The target was a NUMOD4 domain-containing protein from Thermoactinomyces.

Target sequence: MIDRQLLERWEPVKGYEGLYSISNYGRIRREQRVIINIRGNRQVIPEKILRPYYRRGWGKQITLRDRNGKVRTHLVDVLYRKHF

Starting nanobody, numbered sequentially along the chain: QVQLQESGGGLVAAGGSLRLSCAASGNIDDDYIVGWYRQAPGKERELVASILAGRAANYADSVKGRFTISRDNAKNTVYLAMASLKPEDTAVYYCAAVDLDLLPWNGLGESSYDYWGQGTQVTVSS

The two are predicted to dock like this:
């Protein structure tokens, strides 16, 4: 019982599928991906738990870029509630 | 939120050497790609070298073996050491950076870099 209630679960962030995921613990992760460098070689960019930041009067925030290249800043609590 | 400042450009004779510096305001750590671009008069801007912290550097074929990109984490600065300079290396050199957390989908090209310096002129006389 405790193990299931303590297990971290990850969902793709809506609108950022394949790029970022959010967990039931409120953590946001960039997904691992492969890019091609200027020499034509494959380079793995590892997954990473993102570090949110605070702005005066706004609470915990995270900035994400979607598949169209658009950068948006999200309140982490708002993003969390959209998934859990 | 990153500002980049190039320095070290100037006039140098063919066969000479220069070292360009790209100083960053704000932390450019292991989570950034930093690139050096150059633009000669009448030409399109081209990638010269790039470095991902903790990984091998990459170079354009035209500068391989002559140029070296490196990073000094303590000074938050990326360098481009240029040796055996040729008149065709004459250009404005730009430093550019992108945060891996925000890396655009499907590409690592000129438009992928969010931060750009003002440029520094390198002129190689014959």
């Amino acid at each position: 019982m405790i193990d299931r209630q303590l297990l971290e679960r990850w969902e793709p962030v809506k609108g950022y599928e394949g790029l970022y995921s959010i967990s039931n613990y409120g953590r946001i992760r960039r997904e691992q991906r492969v890019i091609i460098n200027i020499r034509g070689n494959r380079q793995v960019i590892p997954e990473k738990i993102l570090r949110p930041y605070y702005r005066r009067g706004w609470g915990k925030q995270i900035t994400l870029r979607d598949r169209n290249g658009k950068v948006r800043t999200h309140l982490v609590d708002v993003l969390y509630r959209k998934h859990f | 939120q990153v500002q980049l400042q190039e320095s070290g450009g100037g006039l140098v004779a063919a066969g000479g050497s220069l070292r360009l510096s790209c100083a960053a305001s704000g932390n450019i750590d292991d989570d950034y790609i930093v690139g050096w671009y150059r633009q000669a008069p009448g030409k399109e801007r081209e990638l010269v070298a790039s470095i991902l912290a903790g990984r091998a550097a990459n170079y354009a074929d035209s500068v391989k073996g002559r140029f070296t990109i490196s990073r000094d984490n303590a000074k938050n600065t990326v360098y481009l050491a240029m040796a055996s300079l040729k008149p065709e290396d004459t250009a404005v050199y730009y430093c550019a950076a992108v945060d891996l957390d925000l890396l655009p989908w499907n590409g690592l090209g000129e438009s992928s870099y969010d931060y750009w310096g003002q440029g520094t002129q390198v002129t190689v006389s014959s």

All structures and outcomes described here were predicted by a model, and none was measured.

The first trial was D101->E + W105->F + L108->P, all in CDR3. Binder D101 formed salt bridges with target R30 and K48, W105 lay against target L19 and R67, and L108 grazed target I35 and I36. This binder was predicted to fall far short of its parent, the starting design. No reliable pose emerged. A longer acid may have misaligned the salt bridges, or proline may have distorted the loop.

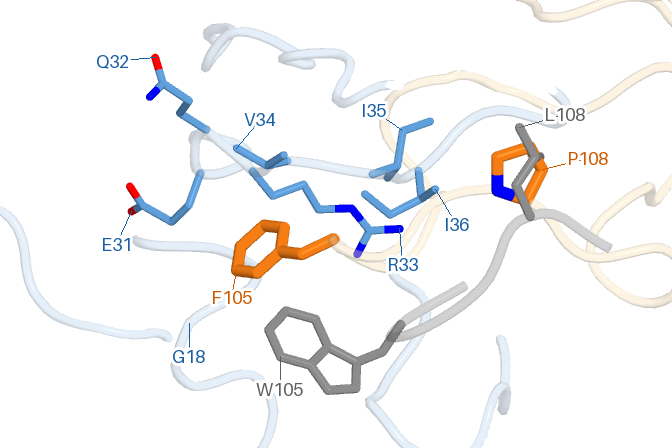
W105->F + L108->P overlaid on the parent's pose near target R33, I35 and I36, with old side chains gray, new ones orange and target residues blue. In every panel, a dashed line is a polar contact in that particular model; the text counts only contacts that most of the models share.

In R55->S + L100->I + D114->G, binder R55 had no steady partner, L100 rested on target I45, and D114 paired with target R65. Per the model, these substitutions probably impaired recognition severely. The binder could not be placed with confidence, perhaps because glycine removed the charge facing target R65.

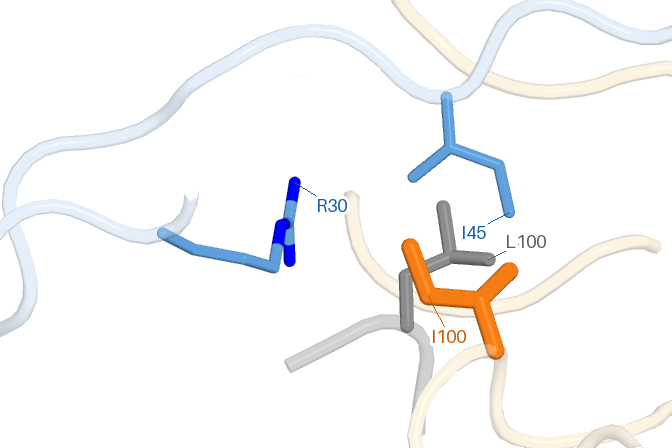
L100->I beside target R30 and I45.

Next came R55->Y + N58->I + P104->W. Unlike the unengaged R55, binder N58 hydrogen-bonded to target N37 and touched I38, while binder P104 lay on target R65 and bonded through its backbone to R33. Predicted binding was weaker than the parent's. Y55 reached target Q43 and V44, and W104 spread over target R65, N68 and G69, bonding to the R67 backbone. These gains may not have repaid the original hydrogen bonds lost at binder positions 58 and 104.

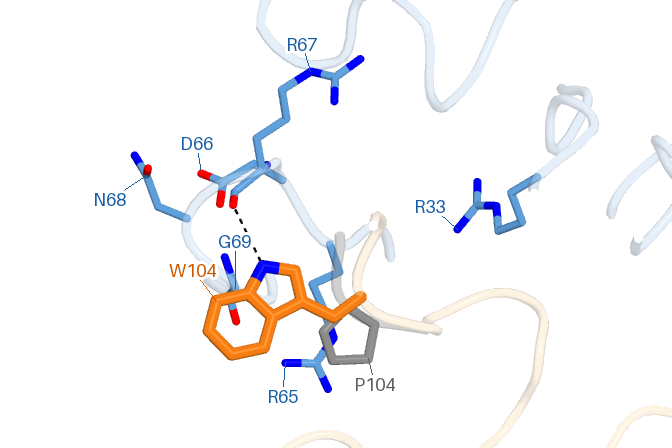
P104->W among target R33 and R65 through G69.

D101->Y + L103->W + P104->G replaced the acid facing target R30 and K48, along with residues whose backbones bonded to target R33. The variant greatly underperformed the parent in the prediction and had no dependable pose. Lost charge, added bulk and a looser loop were all plausible causes.

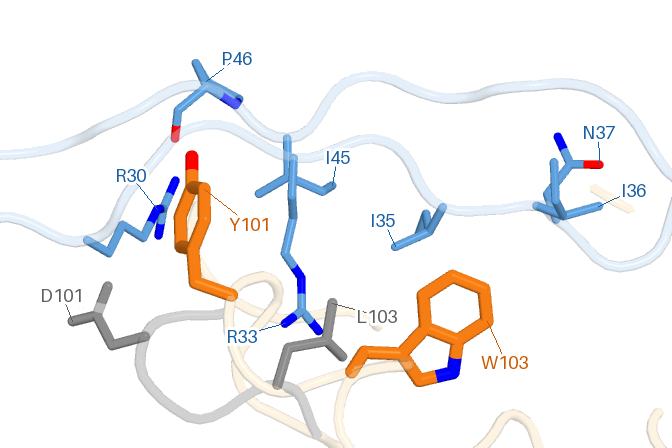
D101->Y + L103->W laid onto the parent's pose near target R30, R33 and I35.

In I33->L + D101->E + L103->I, binder I33 of CDR1 skimmed target I35, D101 held its salt bridges, and L103 leaned on target R33 and I35. The model indicated much poorer recognition, with no settled pose. Both trials containing E101 had fared badly, suggesting that the acid's length mattered, although neither isolated it.

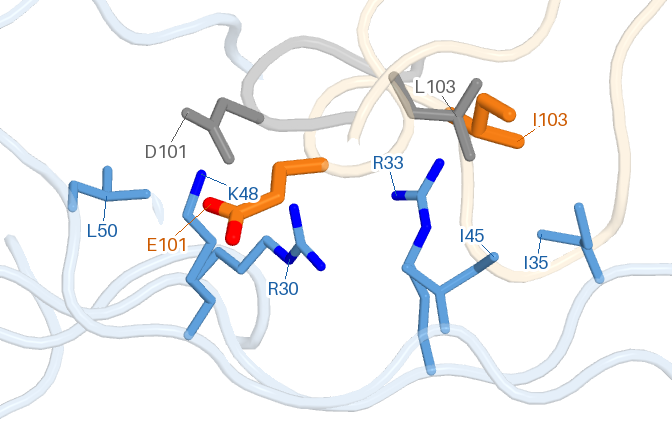
D101->E + L103->I superposed on the parent's pose by target R30, R33, I35 and K48.

L102->M + L103->I + D114->T altered the binder residues meeting target R33 and R65. Binder L102 nestled against target T63, L64 and R65, its backbone bonded to R65. Computed binding was far weaker than the parent's, and the placement was uncertain. Threonine could not preserve the salt bridge, and the reshaped hydrophobic side chains may have fitted the target's strands poorly.

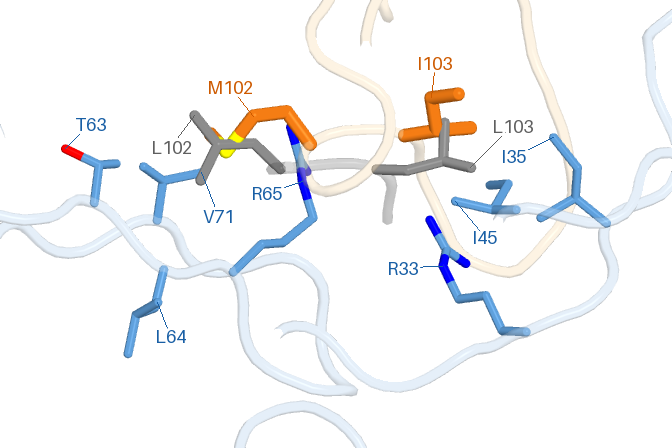
L102->M + L103->I near target R33, I35 and T63 through R65.

L52->V + N58->D + L102->W changed that same leucine together with CDR2, where L52 covered target Q43 and I45 and N58 bonded to target N37. This binder was predicted to do far worse than the parent. It found no convincing pose, possibly because tryptophan was too large for the space beside target T63 and L64.

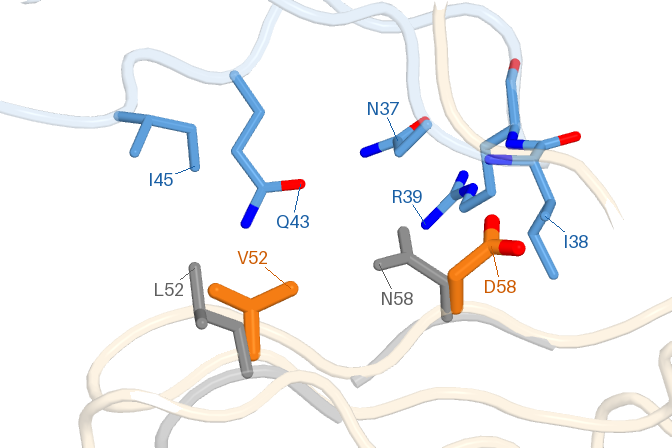
N58->D + L52->V overlaid on the parent's pose near target N37, I38, Q43 and I45.

L52->I + N58->A + W105->F revisited those CDR2 contacts and the ring lying on target L19 and R67. Per the model, it probably enhanced recognition, and it became the parent. I52 still met target Q43, A58 only brushed target N37 and I38, and F105 kept the tryptophan's partners. The contacts did not explain the gain, but the hydrogen bond to target N37 was evidently dispensable in this combination.

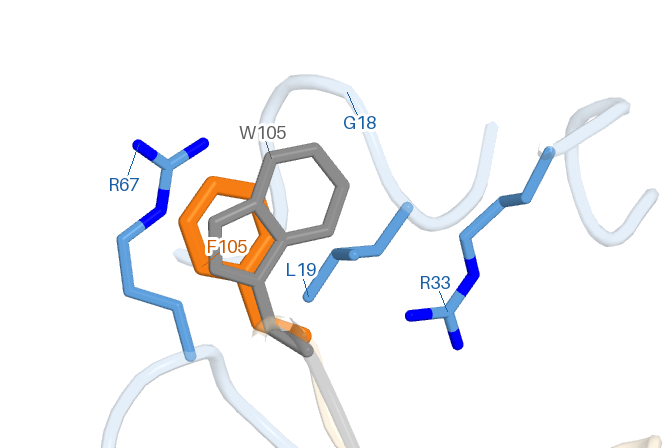
W105->F beside target L19, R33 and R67.

A56->L + Y59->F + L103->Y followed. In CDR2, A56 barely reached target Q43 and Y59 grazed target I38 and R39, while L103 in CDR3 lay on target R33. Predicted binding was stronger than the parent's, and all three substitutions were carried forward. L56 packed against target Q43, the F59 backbone bonded to target R39, and Y103 covered target I35 while keeping its backbone bond to R33. Binder P104 lost its own bond to target R33 but gained L19, D66 and R67, as binder F105 left R67. Larger side chains may have filled the interface better, though no single substitution could be credited.

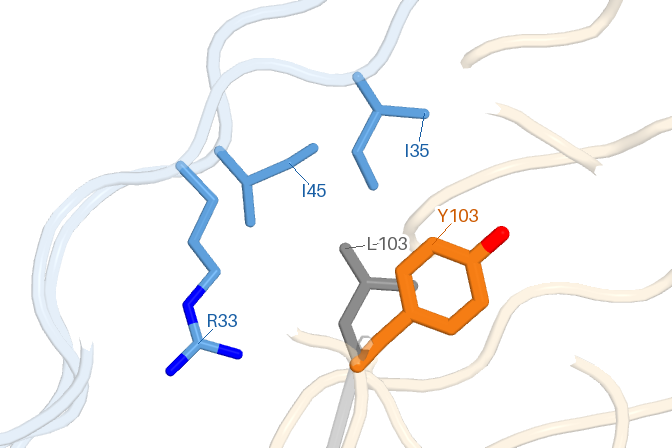
L103->Y among target R33, I35 and I45.

The next trial was I52->T + P104->Y + L108->M. In the new parent, I52 touched target I45, P104 sat against target L19 and R65 through R67, and L108 covered target I35 and N37. The variant was predicted to trail the parent badly. T52 bonded to target Q43 and Y104 to the target's R67 backbone, but M108 had no steady contact. Binder D31 also lost its salt bridge to target R30, and binder N106 its backbone pairing with target I36. The new hydrogen bonds apparently could not offset this wider loosening.

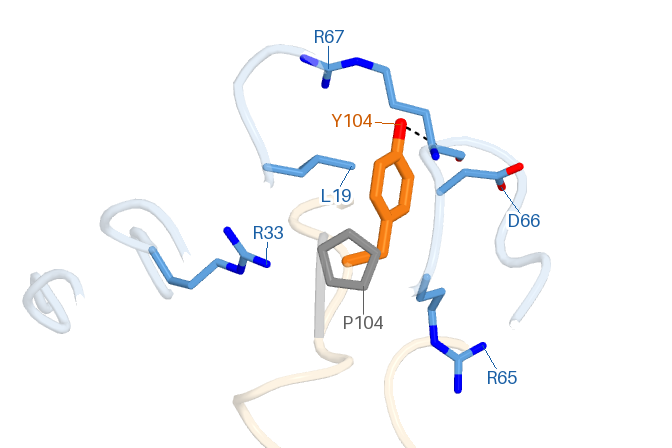
P104->Y near target L19 and R65 through R67.

In S50->N + A58->E + L102->K, binder S50 skimmed target I38, A58 now rested on target N37, and L102 lay along target T63 through R65. Recognition was probably much impaired, according to the model, which gave no trustworthy pose. Lysine would have brought positive charge beside target R65, a likely penalty.

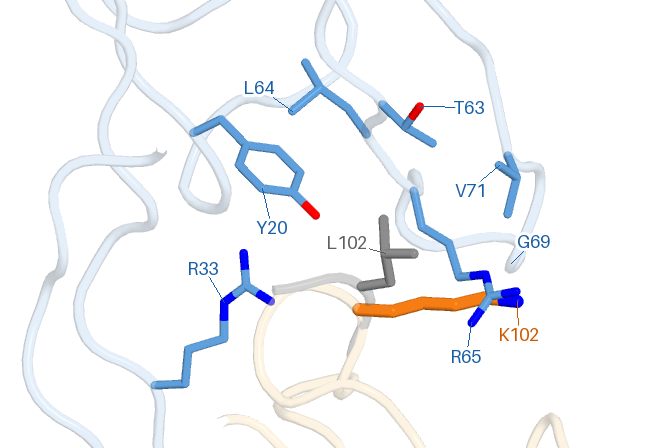
L102->K laid onto the parent's pose by target Y20 and T63 through R65.

S50->W + L100->F + L102->F put aromatic rings at positions facing target I38, I45 and T63 through R65, respectively. Modelled binding was far weaker than the parent's. No clear pose formed, and crowding at any of these sites could have been responsible.

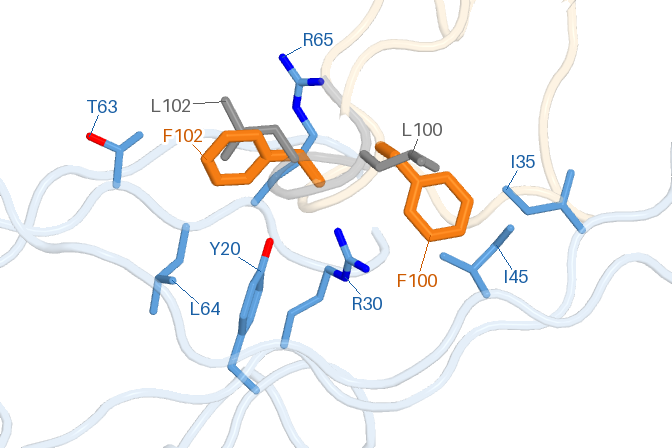
L102->F + L100->F superposed on the parent's pose near target I45 and T63 through R65.

L56->A + L102->R + G107->P replaced the leucines on target Q43 and T63 through R65, plus a glycine grazing target I35 and I36. This binder greatly underperformed the parent in the prediction, and its position was unresolved. Arginine may have been repelled by target R65, although lost packing or a proline-strained loop could also have contributed.

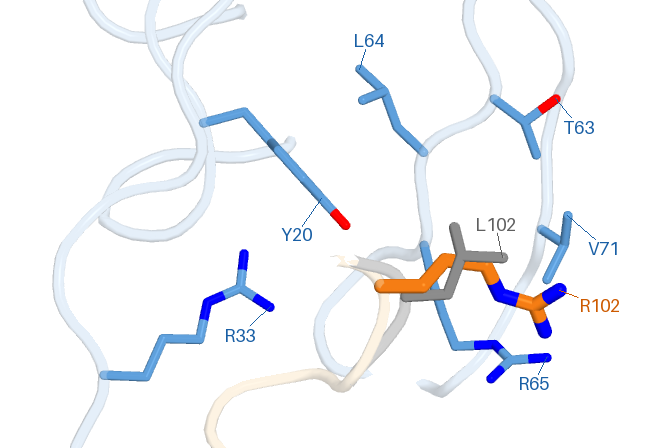
L102->R overlaid on the parent's pose near target R33 and T63 through R65.

In I33->V + F105->L + N106->D, binder I33 brushed target I35, F105 lay on target G69, and N106 paired backbone to backbone with target I36. The model pointed to much poorer recognition. The pose shifted: L105 moved to target L19 and R33, V33 and D106 had no steady partners, and binder P104 lost target L19, R65 and D66. This stretch of CDR3 probably helped position its neighbors.

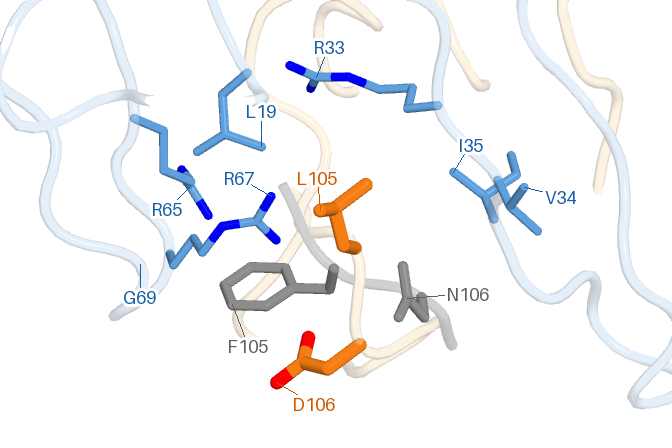
F105->L + N106->D among target L19, R33, I35 and G69.

D31->T + D101->N + F105->Y neutralized the acids paired with target R30 and K48 and added a hydroxyl to the ring on target G69. Predicted binding fell far below the parent's, without a credible pose. Loss of the salt bridges seemed the likeliest cause.

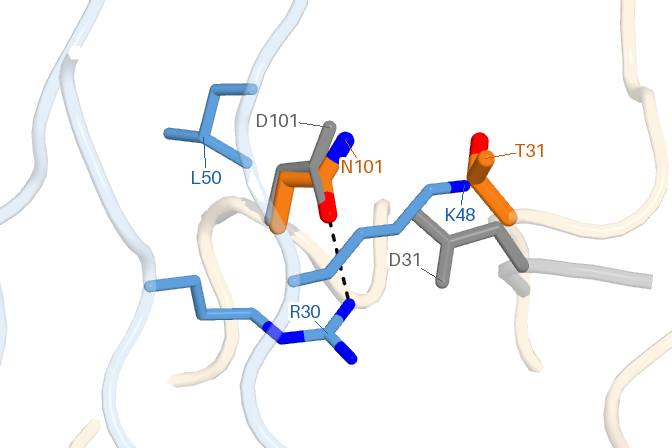
D101->N + D31->T beside target R30, K48 and L50.

F105->L + L108->R + D114->N changed the ring on target G69, the leucine on target I35 and N37, and the acid paired with target R65. This binder was predicted to perform far worse than the parent and could not be placed reliably. A more positive loop probably suited this arginine-rich surface poorly, and hydrophobic packing may also have suffered.

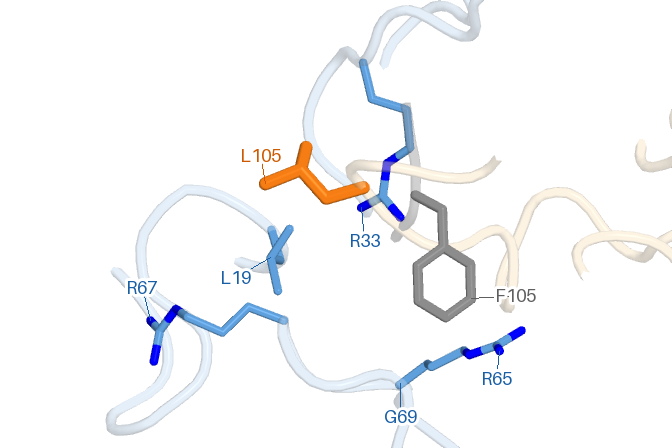
F105->L near target L19, R33, R65, R67 and G69.

The best design overall came from the ninth trial. It carried L52->I + A56->L + N58->A + Y59->F + L103->Y + W105->F and was predicted to be far better than the start, with a confidently modelled interface.

Final sequence: QVQLQESGGGLVAAGGSLRLSCAASGNIDDDYIVGWYRQAPGKERELVASIIAGRLAAFADSVKGRFTISRDNAKNTVYLAMASLKPEDTAVYYCAAVDLDLYPFNGLGESSYDYWGQGTQVTVSS

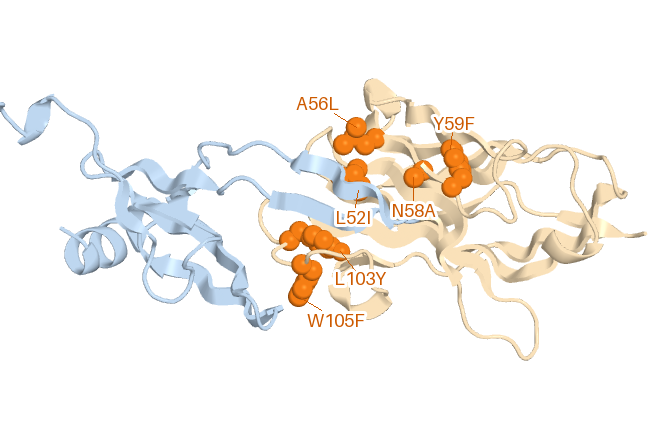
The whole final complex, with the target pale blue, the binder pale orange and side chains that differ from the start as orange spheres.

The predictions favored a binder that met this target's basic residues with acids and its exposed strands with hydrophobic side chains. Binder D31 and D101 faced target R30 and K48, D114 faced target R65, and framework D61 faced target R39. In CDR3, the favored set was leucine at 100, 102 and 108, tyrosine at 103, proline at 104 and phenylalanine at 105, with N106 pairing along the backbone of target I36. In CDR2 it was the nonpolar I52, L56, A58 and F59. Because substitutions always came in groups, these preferences remained inferences. The predictions argued against removing the acids at binder 31, 101 or 114, lengthening D101, replacing L102 or P104, and adding positive charge or new prolines to CDR3.